# Fitting a nanobody to the strands of a YcfA family protein

A surface that mixes arginines with exposed hydrophobic side chains makes competing demands on a binder. Charged groups need polar partners to replace the water they lose, while valine, leucine and phenylalanine need closely fitting nonpolar cover. The target here, a YcfA family protein from Treponema, presents such a surface across its β-strands and an adjoining loop and helix. The binder is a nanobody (VHH).

Target sequence: MDKKEEKEEVKRIFTGYKRMTPKITRELRRLGIFVVRQRNHVVLSVSDGETRHLVPISSTGGDKRGGLNMARKIISYL

Starting nanobody: EVQLVESGGGVVQPGGSLRLSCAASGFTFSNYDMYWYRQAAGIERELIASIDNDGDTDYVDSVKGRFTISRDNSENTMYLQMNSLRAEDTGLYYCASADVAKLYGGEGRLYWGQGTLVTVSS

Predicted complex (target, then binder):
Amino acid sequence: MDKKEEKEEVKRIFTGYKRMTPKITRELRRLGIFVVRQRNHVVLSVSDGETRHLVPISSTGGDKRGGLNMARKIISYL
Amino acid sequence: EVQLVESGGGVVQPGGSLRLSCAASGFTFSNYDMYWYRQAAGIERELIASIDNDGDTDYVDSVKGRFTISRDNSENTMYLQMNSLRAEDTGLYYCASADVAKLYGGEGRLYWGQGTLVTVSS
Repeated sequence: MDKKEEKEEVKRIFTGYKRMTPKITRELRRLGIFVVRQRNHVVLSVSDGETRHLVPISSTGGDKRGGLNMARKIISYL
Repeated sequence: EVQLVESGGGVVQPGGSLRLSCAASGFTFSNYDMYWYRQAAGIERELIASIDNDGDTDYVDSVKGRFTISRDNSENTMYLQMNSLRAEDTGLYYCASADVAKLYGGEGRLYWGQGTLVTVSS
């Protein structure tokens, strides 16, 4: 999967995001993105191909824009 | 200086067991989340198990019921008990850690050990 396809998949996964679910966790894992903690925030392990970054995101989708903001944050590390 | 040193890898037959250890130093162990990652040849490292600073555990589906992560804060050591080993479990096993206080501010980083090799072969 090239970088553009990967970024579009992240956007799709977080469209309508309400909370981290087992389904979303499995979809992220197929992209090499791992949930490393689920407490006050969700923390993801995201690879840029050279190092792994720890990326906090909200445990809930707030308003209608919340999922896209989370996707953009994740994409900025890819 | 944060140091993580894995041990316990080796060669084992399918169905066998191994116990991995990760000895930690250079930080307050009880304030850190601990992880096991593994890396098969030609693949990026993947998270397989985690244990947070409070002792809560999580596992990927492929190892649930077979692997048990644990920690002993008095010994500054994390463990991975691996039972019912399969050929697909072959790889380098890495201990990793992160400071809980830094996880939510975007300032967190993973610290890594050097890895210990597990080979499951008949």

All structures and effects on binding described here are computed predictions, not measurements. Numbering is sequential along each chain and follows no antibody scheme.

In the starting model, the nanobody's CDR1 and CDR2 loops supply acids: D33 pairs with target R37, and D52, D54 and D56 with target R39. In CDR3, L103 and Y104 rest on target V43, and L110 on target L54. Framework residues Y37, E46 and L47 gather around target F34. Each trial mutates the baseline, meaning the best nanobody so far, and is compared with it.

## Trial 1: A98L/G108A

With A98L/G108A in place, the binder is predicted to underperform the baseline by a wide margin. Both original CDR3 residues only graze target L54, and the variant cannot be placed on the target with confidence. Each mutation adds bulk, so crowding is plausible, but this trial cannot divide the blame. The starting design remains the baseline.

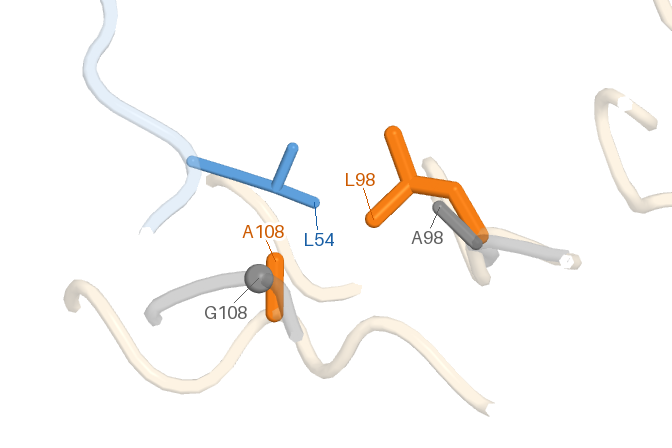
A98L/G108A laid onto the earlier design's pose, with old side chains in gray, new ones in orange and target L54 in blue. Each close-up shows one of several predicted models, with close polar atoms joined by dashes; some don't hold up in repeat predictions, and the text doesn't count them.

## Trial 2: D54I

Once D54I is introduced, the nanobody is predicted to become a far weaker binder. In the baseline, D54 of CDR2 forms a salt bridge with target R39; the variant has no reliable binding geometry. Isoleucine removes a negative charge and puts a branched hydrocarbon in a polar loop, either of which could be costly. D54 stays.

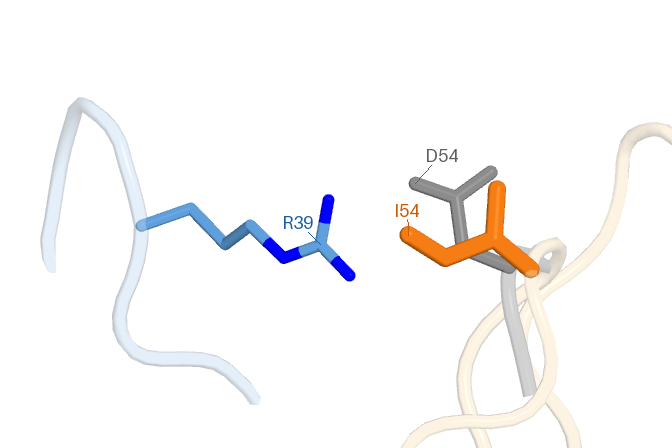
D54I laid onto the earlier design's pose, beside target R39.

## Trial 3: L103I

The predicted effect of L103I on binding is favorable. Leucine at this CDR3 position contacts target V43, whereas isoleucine reaches both target V43 and L54. The two side chains are isomers, so the gain probably comes from shape, with a branch nearer the backbone fitting this patch better.

Elsewhere, binder Y35 now meets target L54, binder Y37 meets target R52, and binder S50 hydrogen-bonds to the backbone of target V36. L103I joins the baseline.

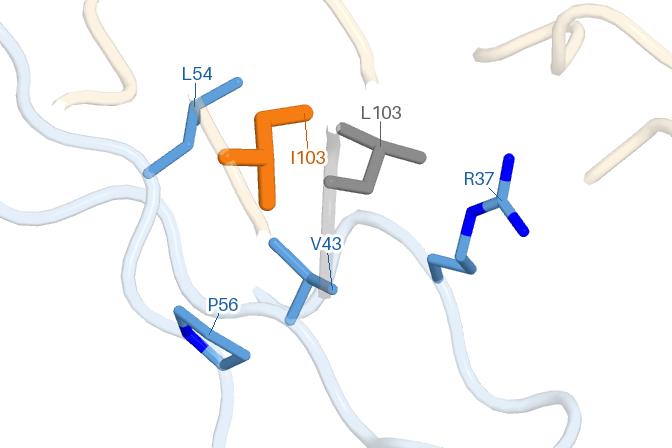
L103I among target R37, V43, L54 and P56.

## Trial 4: D33N/R109Q

Once D33N/R109Q is introduced, the modelled interaction weakens sharply. D33 in CDR1 forms a salt bridge with target R37, while R109 in CDR3 lightly brushes target T51 through L54. Both become neutral amides, and no dependable complex emerges. Losing the ion pair is an appealing explanation, but R109Q could matter as much. Neither mutation is kept.

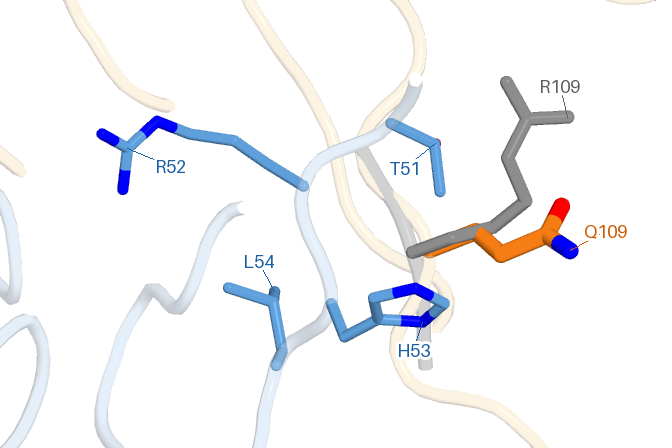
R109Q laid onto the earlier design's pose, alongside target T51, R52, H53 and L54.

## Trial 5: G108E

With G108E in place, the binder is expected to fall far short of the baseline. G108 in CDR3 makes a backbone-to-backbone hydrogen bond with target L54, and the variant's placement is too uncertain to interpret. Where two main chains approach this closely, glycine's lack of a side chain may be what allows the fit. G108 is retained.

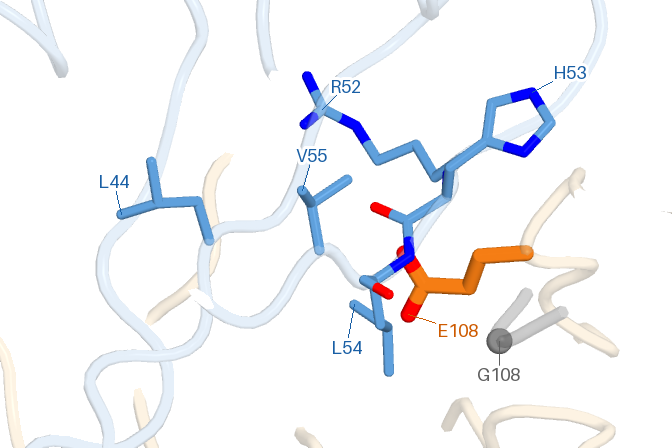
G108E laid onto the earlier design's pose, near target L44 and R52 through V55.

## Trial 6: D58N

Once D58N is introduced, the nanobody becomes a much tighter binder in the prediction. D58 in CDR2 has no stable contact with the target, and N58 only skims target V36 and R37. Meanwhile, binder D52 loses its salt bridge with target R39.

These contacts do not explain so large a gain. One possibility is that removing a charge eases repulsion within a loop crowded with aspartates. D58N is carried forward alongside L103I.

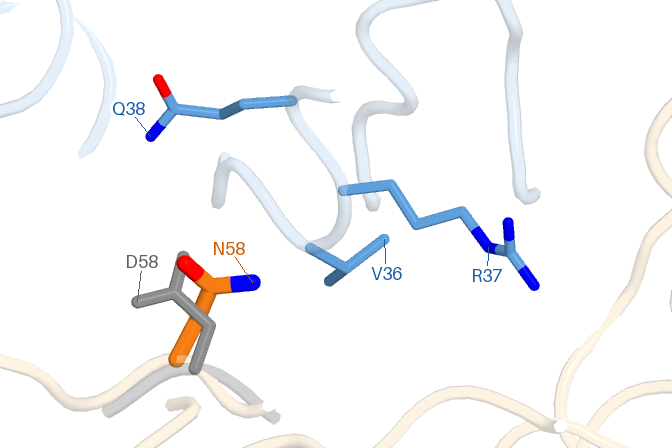
D58N near target V36, R37 and Q38.

## Trial 7: G106Y

The computed effect of G106Y on binding is strongly detrimental. G106 in CDR3 makes only glancing contact with target Y77, and the variant settles into no convincing position. Glycine can adopt backbone angles that other residues resist, so tyrosine may distort the loop. The baseline is unchanged.

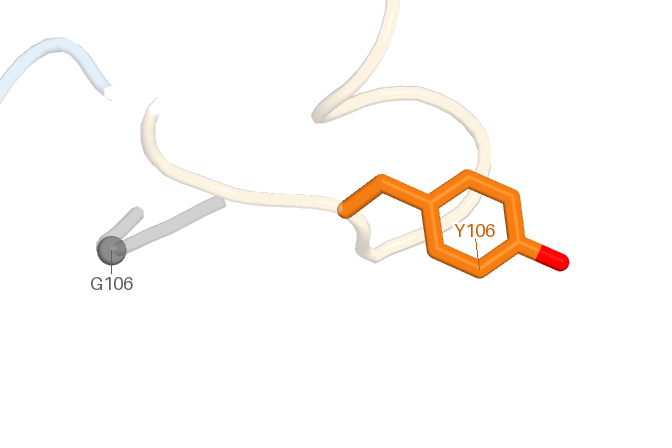
G106Y laid onto the earlier design's pose, with no target residue close enough to draw.

## Trial 8: S50L/D52N

Once S50L/D52N is introduced, the predicted interaction weakens. In CDR2, S50 hydrogen-bonds to the backbone of target V36, and D52 lies against target R37 and forms a salt bridge with it. Afterwards, L50 offers target V36 only nonpolar contact. N52 takes over the backbone hydrogen bond and still touches target R37, but without the ion pair.

Binder V100 gains contact with target R37, while binder L47 and Y104 lose target V36 and P56, respectively. The new packing apparently fails to repay the losses, though neither mutation can be singled out. Both are dropped.

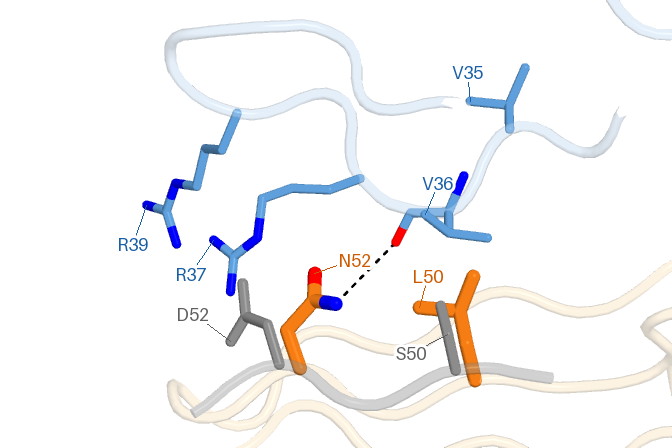
S50L/D52N beside target V35, V36, R37 and R39.

## Trial 9: D54E/Y104L

With D54E/Y104L in place, the binder is predicted to perform far below the baseline. D54 by now has only marginal contact with target R39, and the longer E54 forms a salt bridge with it. In CDR3, however, Y104 covers target H41, V43 and P56, whereas L104 reaches only the histidine. Binder D52 and N53 also lose their polar bonds to target R37.

A new salt bridge is thus no guarantee of a better interface. The pair is set aside.

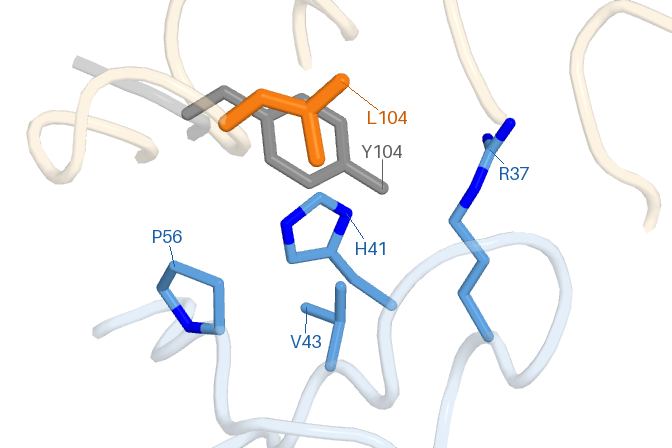
Y104L, one mutation of the pair, with target R37, H41, V43 and P56.

## Trial 10: G108V

Once G108V is introduced, the nanobody is expected to bind much more weakly. Valine preserves the backbone hydrogen bond to target L54 and also packs against that residue. Binder R109 gains contact with target H53, but binder A98 loses target L54. The added side chain may therefore displace existing packing, consistent with a position that has little spare room. Glycine stays.

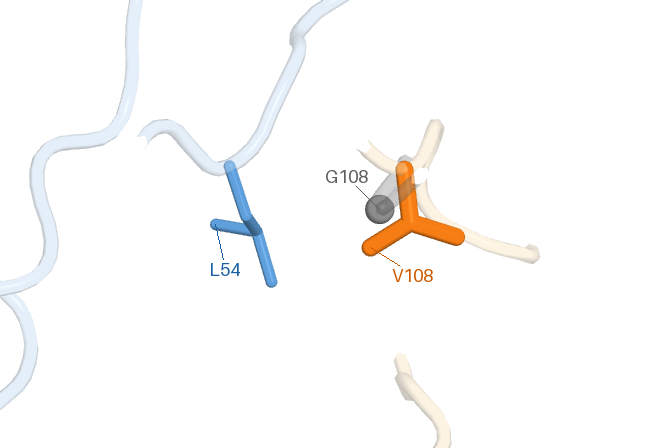
G108V next to target L54.

## Trial 11: R109Y

The predicted effect of R109Y is a large loss of binding. Arginine rests against target T51, while tyrosine gives that up and scarcely reaches target H53. A flexible chain may follow this strand better than a rigid ring, although so small a contact change does not fully account for the result. The baseline keeps R109.

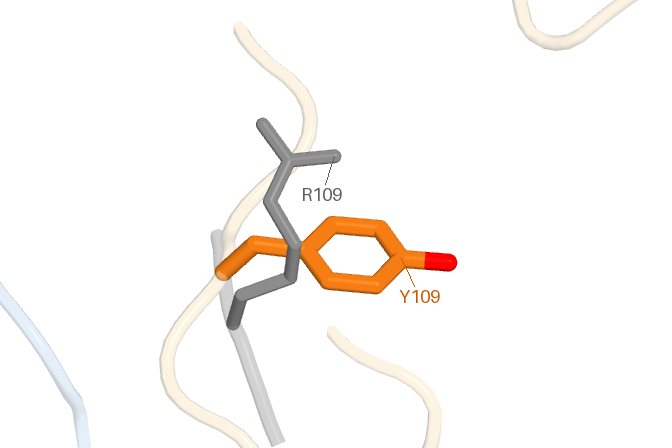
R109Y with the old binder laid onto the new pose and no target residue near enough to draw.

## Trial 12: Y104L

Once Y104L is introduced alone, the modelled interaction weakens. Leucine again holds target H41 but releases target V43 and P56, suggesting that it cannot span the patch as a ring does. Other parts of CDR3 loosen too: A98 leaves target L54, R109 leaves target T51, and L110 loses its backbone hydrogen bond with target R52.

The loss is smaller than in trial 9, which shares this baseline, implying that D54E adds harm there. Y104L is not kept.

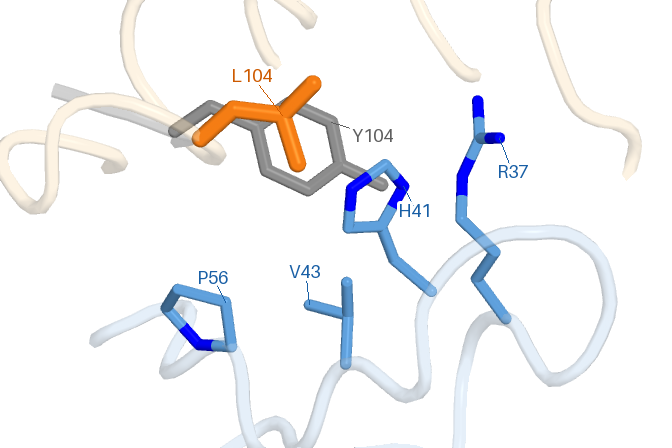
Y104L among target R37, H41, V43 and P56.

## Trial 13: N58R/Y104Q

With N58R/Y104Q in place, the binder is computed to underperform the baseline. Where N58 makes only faint contact, R58 lies against target R37 and Q38 and hydrogen-bonds to the latter's backbone. Binder D52 also regains its salt bridge with target R39.

Q104, however, keeps none of tyrosine's packing, and binder R109 loses target T51. Losing the ring probably contributes, as with Y104L, but the separate effect of N58R is unknown. The baseline stands.

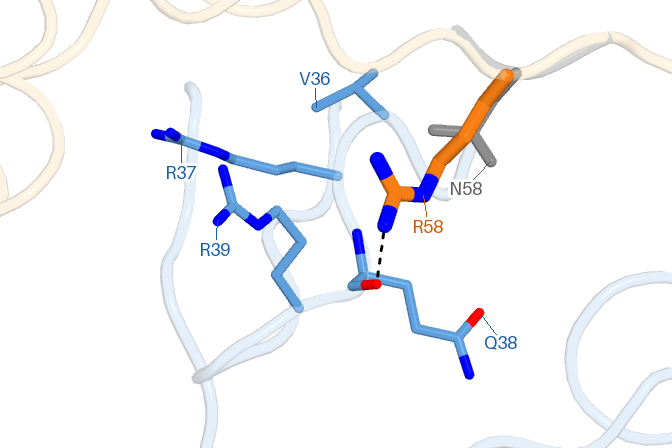
N58R beside target V36, R37, Q38 and R39.

## Trial 14: D52E/Y104F

Once D52E/Y104F is introduced, the nanobody is predicted to become a tighter binder. E52 preserves aspartate's packing and salt bridge with target R37, using a chain one carbon longer. F104 maintains the ring's contacts with target H41, V43 and P56 and adds packing against target R37.

Both mutations preserve the main chemistry, an acid and an aromatic ring, and together they may enclose that arginine more snugly. Neither is tested alone, so the credit belongs to the pair, and both enter the baseline.

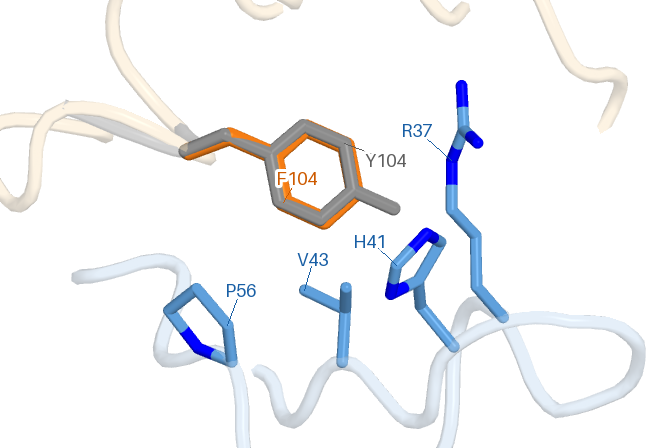
Y104F among target R37, H41, V43 and P56.

## Trial 15: D56N

The computed effect of D56N on binding is about neutral. D56 in CDR2 lies against target R39 and forms a salt bridge with it. Asparagine keeps the packing and substitutes a hydrogen bond, which suggests that a full charge is dispensable here. With no clear gain, the baseline retains D56.

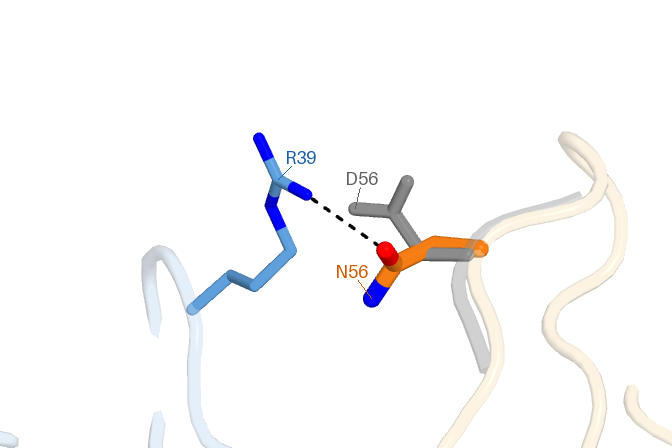
D56N beside target R39.

## Trial 16: D56T

Once D56T is introduced, the predicted interaction persists essentially unaltered. Threonine still touches target R39 but lacks the salt bridge, and binder N58 loses the hydrogen bond it makes to the backbone of target V35 in this baseline. These polar bonds may earn little more than the cost of shedding water. D56 again stays.

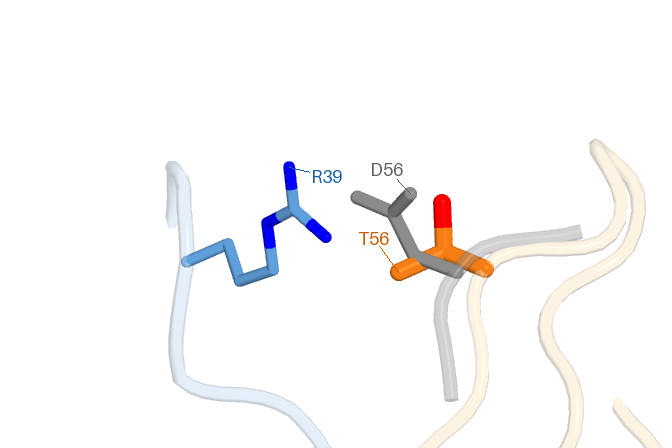
D56T next to target R39.

## Trial 17: L110W

With L110W in place, the binder is expected to fare far worse than the baseline. L110 in CDR3 pairs its backbone with that of target R52 and nestles against target R52 and L54. Tryptophan yields no trustworthy arrangement of the complex. Its indole is probably too large to fit while the backbones stay paired, so leucine remains.

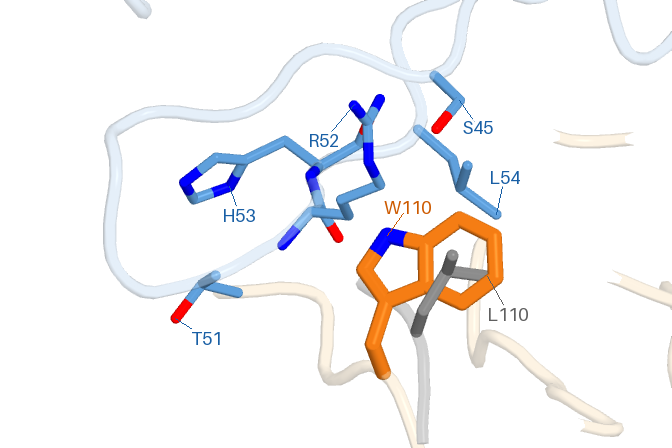
L110W laid onto the earlier design's pose, near target S45 and T51 through L54.

## Trial 18: D33Y

Once D33Y is introduced, the nanobody is predicted to bind far more weakly. Tyrosine removes the carboxylate that pairs with target R37, and the variant cannot be positioned reliably. This single mutation supports the importance of D33 suspected in trial 4, though it cannot separate lost charge from added bulk. D33 is kept.

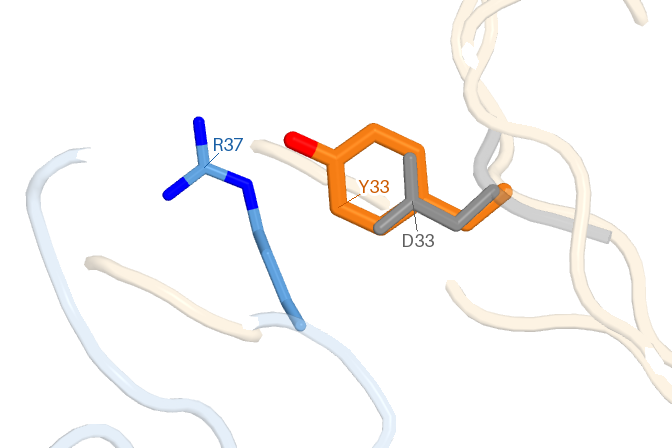
D33Y laid onto the earlier design's pose, beside target R37.

## Trial 19: G108A

The predicted effect of G108A on binding is detrimental. Alanine retains glycine's backbone hydrogen bond with target L54 and adds packing there, but binder framework residue W112 loses contact with target R52. The penalty is milder than those of valine and glutamate on earlier baselines, as expected if even a methyl group disturbs the fit and larger groups disturb it more. The mutation is not adopted.

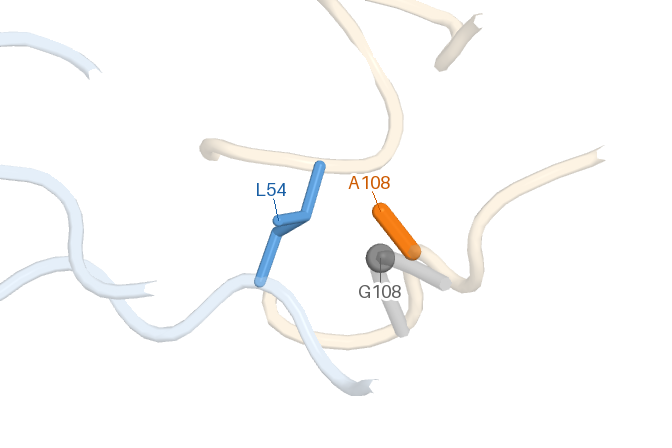
G108A next to target L54.

## The best design and what this target wants

The highest-ranked variant carries D52E/D58N/L103I/Y104F. It has a confidently modelled interface and is predicted to bind far better than the starting nanobody.

Final sequence: EVQLVESGGGVVQPGGSLRLSCAASGFTFSNYDMYWYRQAAGIERELIASIENDGDTNYVDSVKGRFTISRDNSENTMYLQMNSLRAEDTGLYYCASADVAKIFGGEGRLYWGQGTLVTVSS

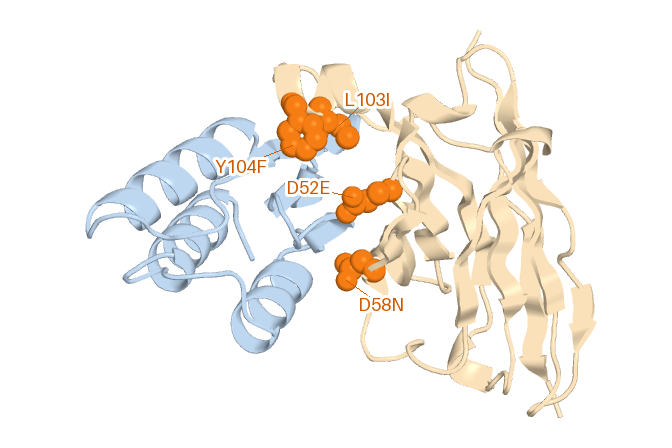
The whole final complex, with the target in pale blue, the binder in pale orange and the side chains that differ from the start as orange spheres.

The predictions favor a binder that surrounds target R37, with acids at binder positions 33 and 52 and a hydrogen bond from N53. More negative charge is not always useful: position 58 does much better with asparagine than aspartate, and position 56 tolerates asparagine or threonine. Position 54 is best left as aspartate, although its contacts do not fully explain why.

On the nonpolar patch, they favor isoleucine at binder position 103 against target V43 and L54, and an aromatic ring at 104 across target H41, V43 and P56. Binder Y35, Y37, E46 and L47 extend the modelled interface over target R29, F34 and V36, though no trial tests them directly.

Finally, the predictions favor close backbone pairing between CDR3 and the target strand bearing R52 and L54, with glycine at binder position 108, arginine at 109 and leucine at 110. They argue against adding bulk at 106, 108 or 110, removing the ring at 104, or giving up the acid at 33.